Scientist: The target is glutathione S-transferase, N-terminal domain-containing protein 1, from Pseudomonas, possibly just one domain of it: MAHLIRISDVPRARWIALRDQLAADGWTLIRGGGLDHSWATLHRGEPVIEMQWDNWTEGEITYAQEQAGLIEAQLPEDIRALPKAP

The starting antibody Fv is: VH: QVQLQESGPGLVKPSETLSVTCTVSGGYSSFRFNAWGWIRQPPGKGLEWIGSIFGDGSTYYNPSLKSRVTISVDTSKNQFSLKLSSVTAADTAVYYCARLKLSAIGTSEDNVLLLFYHWGQGTLVTVSS VL: DIQMTQSPSTLSASVGDSVTITCRASQSISNLLAWYQQKPGKAPKLLIYKASNLISGVPSRFSGSGSGTEFTLTISSLQPDDFATYYCQQSTGYLVTFGQGTKLEIK

All structures and outcomes here are unverified predictions from a structural model, not measurements.

The first round is H:A104Q in CDR-H3, numbering sequentially along each chain, with H: and L: marking the antibody's chains and target residues unprefixed. The alanine's backbone hydrogen-bonds to S8. Is the replacement likely to reinforce the interaction?

Colleague: No, it likely undermines it. The glutamine's backbone bonds to D9 instead, and the residue packs against P83 and bonds to its backbone. H:G27 gains a backbone bond to H37, but H:L102 and H:V112 both come off A85, and L:Y94 loses its bond to P86. The longer side chain may displace the target's C-terminal tail, costing more than it adds.

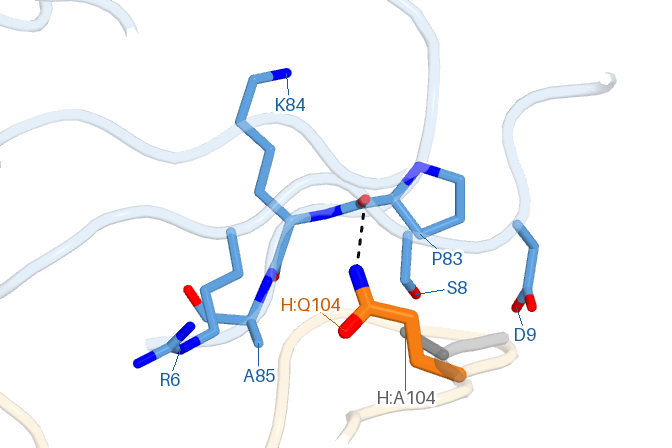
H:A104Q near S8, D9, P83 and A85, with the old side chain gray, the new one orange and target residues blue. These views use one predicted model apiece and draw its polar contacts as dashes; some don't hold up in repeat predictions, and the text doesn't count them.

Scientist: H:V112, also in CDR-H3, rests against A85. Does H:V112F impair binding?

Colleague: Yes, predicted binding is severely impaired. The model cannot place this variant with confidence, so its contacts are unknown. Perhaps a space that suits valine cannot hold an aromatic ring.

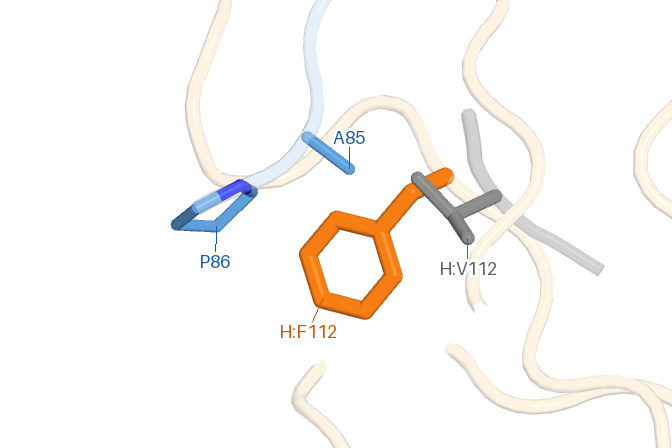
H:V112F with target residues A85 and P86.

Scientist: In CDR-H1, H:Y28 only grazes W39 and Q52. With H:Y28F, is binding tightened or loosened?

Colleague: Seemingly neither, in the model. Phenylalanine brushes the same residues, which suggests the hydroxyl contributes little. The starting design remains the incumbent.

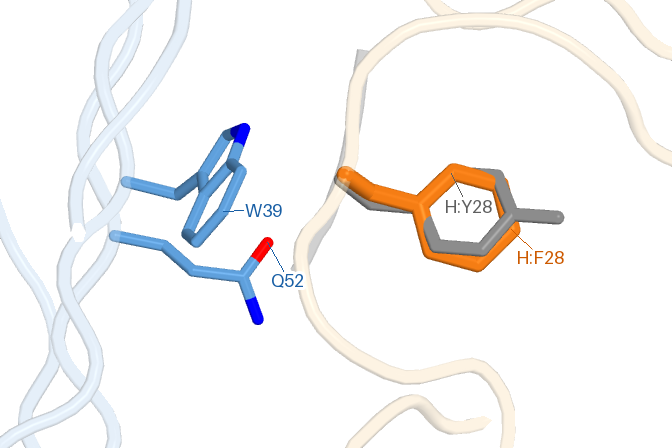
H:Y28F with target residues W39 and Q52.

Scientist: H:G57 in CDR-H2 scarcely reaches M1, the target's first residue. If the H:G57V variant were made, would it lose grip?

Colleague: No, its grip is predicted to tighten, and it becomes the incumbent. Valine packs against M1, and the backbone of H:N34 gains a hydrogen bond to R6, while H:D56 gives up its bond and packing with the target's H3. A compact hydrophobic group plausibly gives the methionine a surface that glycine cannot offer.

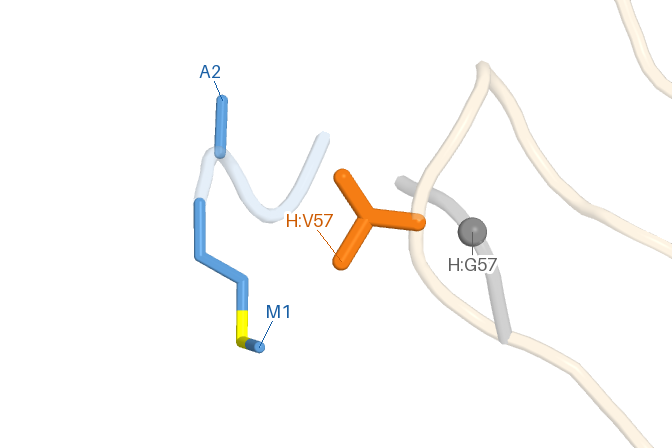
H:G57V with target residues M1 and A2.

Scientist: The framework residue L:Y49 makes only glancing contact with D9 and E58. Would you call L:Y49R a stronger or weaker binder?

Colleague: Neither; it is predicted to be comparable, so the tyrosine stays. Arginine forms salt bridges with both acids, and H:R32 settles against M1. The cost of taking water away from those charges may cancel the benefit of pairing them.

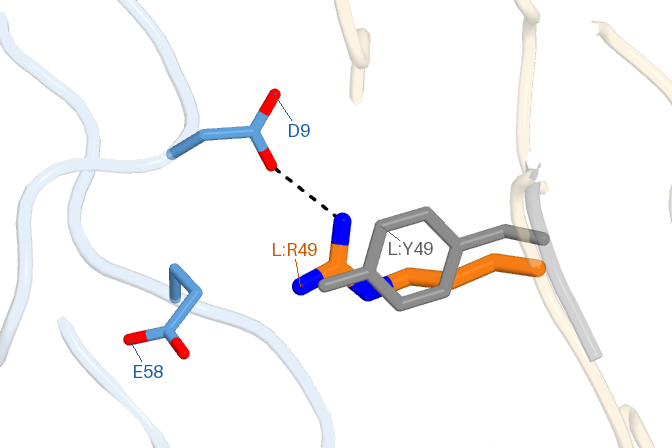
L:Y49R with target residues D9 and E58.

Scientist: H:S108 in CDR-H3 lies at the edge of P86. Is H:S108W likely to reinforce the interaction?

Colleague: No, it likely undermines it badly. The tryptophan finds no lasting contact with the target, although H:Y117 picks up packing on D54. The contacts don't explain so large a drop; the bulky ring might disturb the loop's shape.

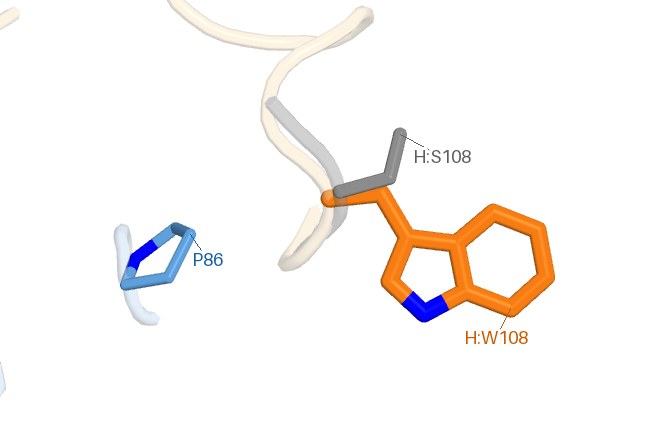
H:S108W with target residue P86.

Scientist: Take that serine skimming P86 again. Does H:S108T impair binding?

Colleague: No, predicted binding is left intact, and the incumbent keeps its serine. Threonine meets P86 just as lightly. The position appears to tolerate an extra methyl group without making use of it.

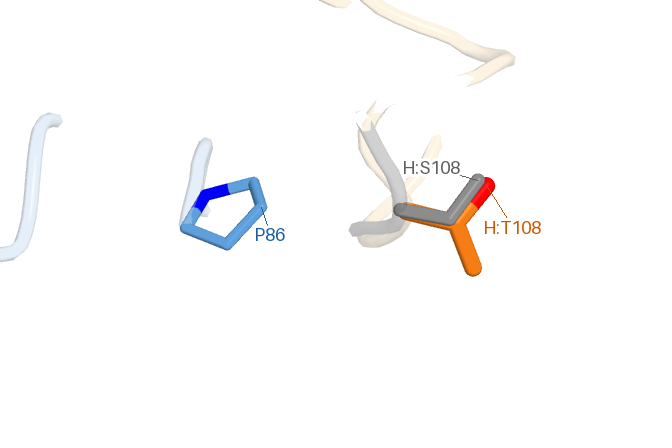
H:S108T with target residue P86.

Scientist: The incumbent's H:V57 packs against M1. With H:V57L, is binding tightened or loosened?

Colleague: Loosened greatly, by the look of the prediction. Leucine still packs on M1, and H:D56 recovers its bond to the target's H3, but the backbone bond from H:N34 to R6 disappears. Touching M1 is evidently not enough, and the longer side chain may change how the antibody sits.

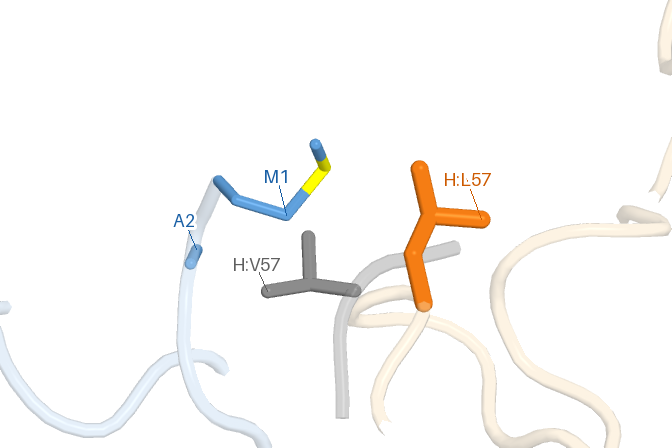
H:V57L with target residues M1 and A2.

Scientist: If that valine against M1 were replaced to give H:V57M, would the antibody lose grip?

Colleague: Yes, its grip is expected to loosen sharply. Methionine keeps no consistent contact with the target, while H:D56 again bonds to and packs on the target's H3. A flexible chain may be a poor substitute for valine's short, branched shape, and restoring the H:D56 contacts doesn't compensate.

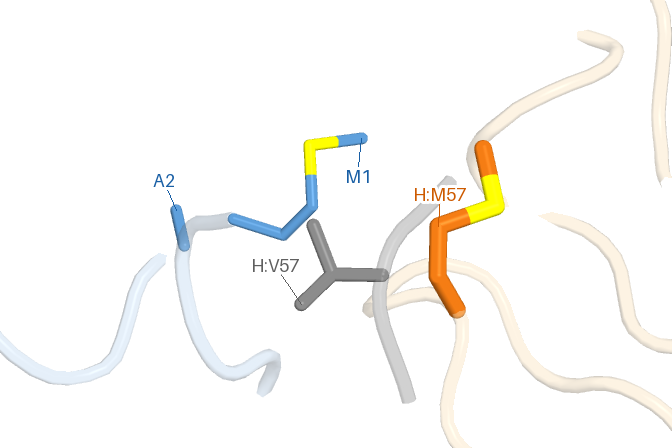
H:V57M with target residues M1 and A2.

Scientist: At the base of CDR-H3, H:R99 hydrogen-bonds to Q52. Would you call H:R99K stronger or weaker?

Colleague: Neither; the prediction is much as before, and arginine is retained. Lysine keeps the bond to Q52, and H:K101 gains a salt bridge with D54 to no clear benefit. Either long, basic donor seems able to serve Q52.

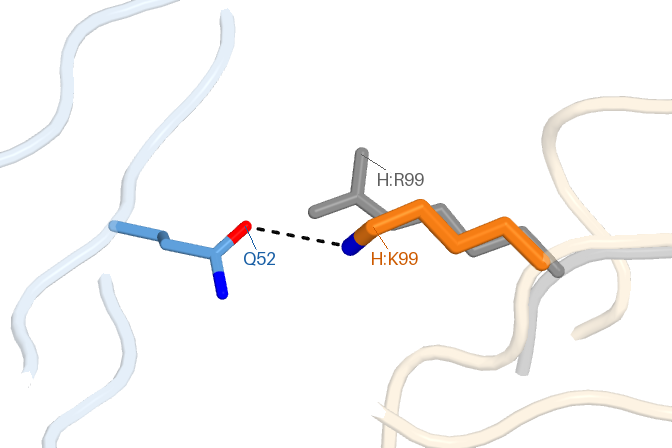
H:R99K with target residue Q52.

Scientist: H:G55 in CDR-H2 is just within reach of L4 and R6. Is H:G55Y likely to reinforce the interaction?

Colleague: No, it is likely undermined. Tyrosine packs on M1 and L4, H:D56 bonds to the target's H3, and H:K101 pairs with D54. Yet H:N34 loses its backbone bond to R6. The ring may hold the antibody away from that strand, or the loop may need glycine's backbone freedom.

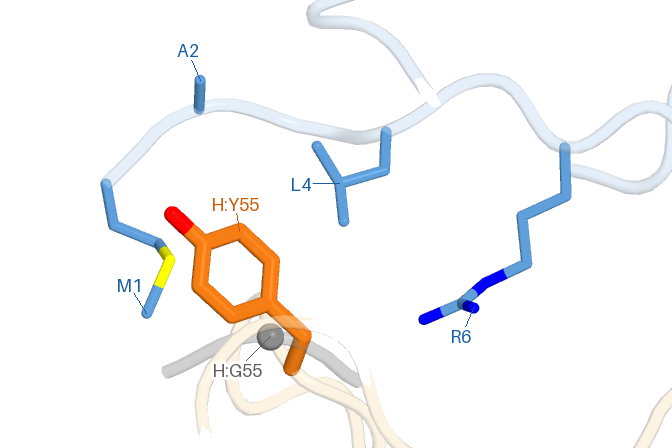
H:G55Y with target residues M1, A2, L4 and R6.

Scientist: H:I105 in CDR-H3 has only a faint contact with P83. Does H:I105Y impair binding?

Colleague: Yes, the model has binding heavily impaired. No reliable bound arrangement emerges, so contacts offer no explanation. A residue that hardly meets the target may still help shape its own loop.

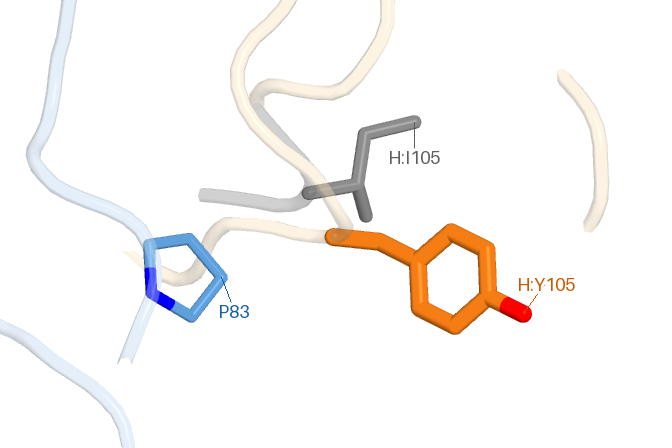
H:I105Y with target residue P83.

Scientist: Further along that loop, H:T107 brushes K84 and P86. With H:T107N, is binding tightened or loosened?

Colleague: Tightened, going by the prediction, and this becomes the incumbent, with H:G57V carried along. Asparagine hydrogen-bonds to the backbone of K84, and no other contact is lost. Its amide reaches further than threonine's hydroxyl, probably enough to secure the tail without crowding it.

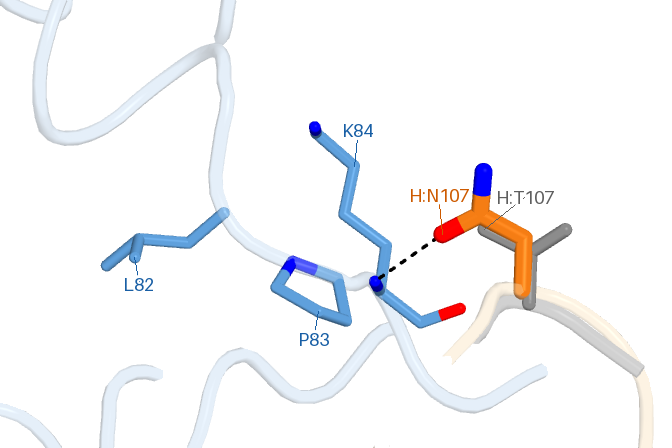
H:T107N with target residues L82, P83 and K84.

Scientist: H:V57 still lies against M1 in this incumbent. If the H:V57W variant were made, would it lose grip?

Colleague: Yes, its modelled grip loosens. Tryptophan packs on M1 and H:D56 bonds to the target's H3, but H:S58 loses its own bond to that histidine, and H:N34 loses its bond to Q52. As with leucine and methionine, a side chain longer than valine seems to fit less well, though the penalty doesn't simply grow with size.

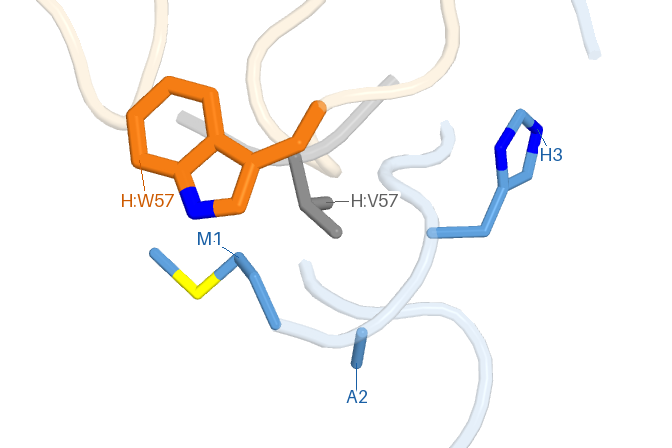
H:V57W with target residues M1, A2 and H3.

Scientist: H:L102 in CDR-H3 packs against R6, and its backbone bonds to S8. Would you call H:L102Y stronger or weaker?

Colleague: Much weaker, as predicted. The model finds no trustworthy way to seat the variant. I would infer that the larger, rigid ring fits poorly beside R6 and may pull the backbone away from S8.

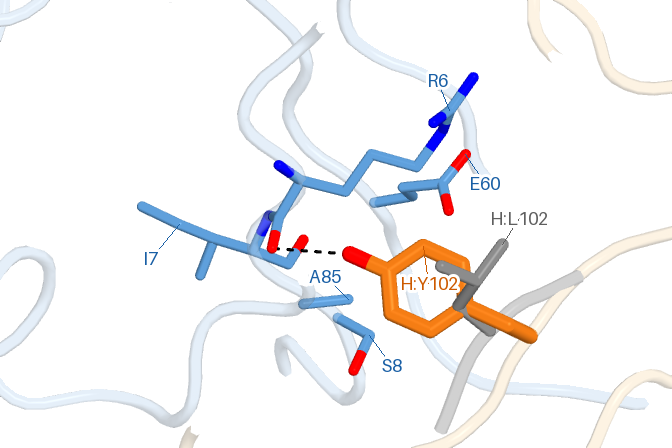
H:L102Y with target residues R6, I7, S8, E60 and A85.

Scientist: Which design comes out best overall?

Colleague: The one carrying H:G57V and H:T107N. It is predicted to bind far better than the start, with moderate confidence in the modelled interface. Its sequence is: VH: QVQLQESGPGLVKPSETLSVTCTVSGGYSSFRFNAWGWIRQPPGKGLEWIGSIFGDVSTYYNPSLKSRVTISVDTSKNQFSLKLSSVTAADTAVYYCARLKLSAIGNSEDNVLLLFYHWGQGTLVTVSS VL: DIQMTQSPSTLSASVGDSVTITCRASQSISNLLAWYQQKPGKAPKLLIYKASNLISGVPSRFSGSGSGTEFTLTISSLQPDDFATYYCQQSTGYLVTFGQGTKLEIK

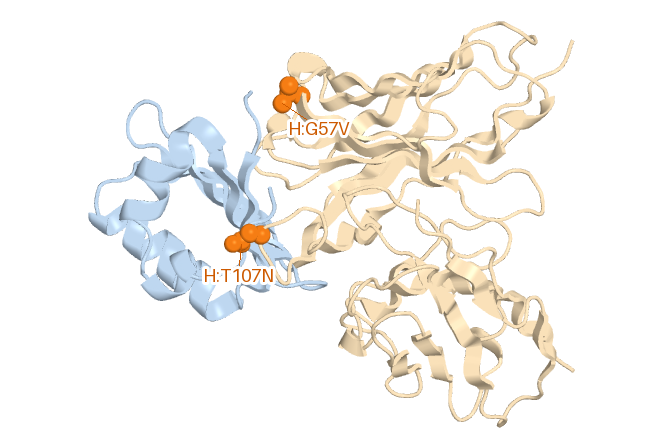
The final complex, with the target pale blue, the binder pale orange and side chains that differ from the start as orange spheres.

Scientist: So what does this target want from a binder?

Colleague: The predictions favor a binder that follows the strand from L4 to D9 closely. The backbones of H:F33 and H:N34 bond to R6, and those of H:L102 and H:A104 to S8, while H:S103 and L:K50 supply a hydroxyl and a positive charge for D9. Leucine is preferred to tyrosine at H:102, and alanine to glutamine at H:104.

On the neighboring strands, the aromatic H:F33 covers L4, V48, E50 and T62, H:S29 meets W39 and E50, and Q52 takes hydrogen bonds from H:N34 and either arginine or lysine at H:99. H:K101 holds T57 and E58, and H:Y117, H:H118 and L:S56 surround W56. Of these positions only H:99 is varied, so the others' preferences are inferred from contacts alone.

The predicted gains come from modest side chains at the target's two ends: valine at H:57 against M1, and asparagine at H:107 for the backbone of K84, with H:V112 and L:Y94 also holding the tail. The predictions argue against longer residues at H:57 and against new aromatic rings at H:55, H:102, H:105, H:108 and H:112. Extra salt bridges bring no clear gain, and added contacts are best judged by what they displace.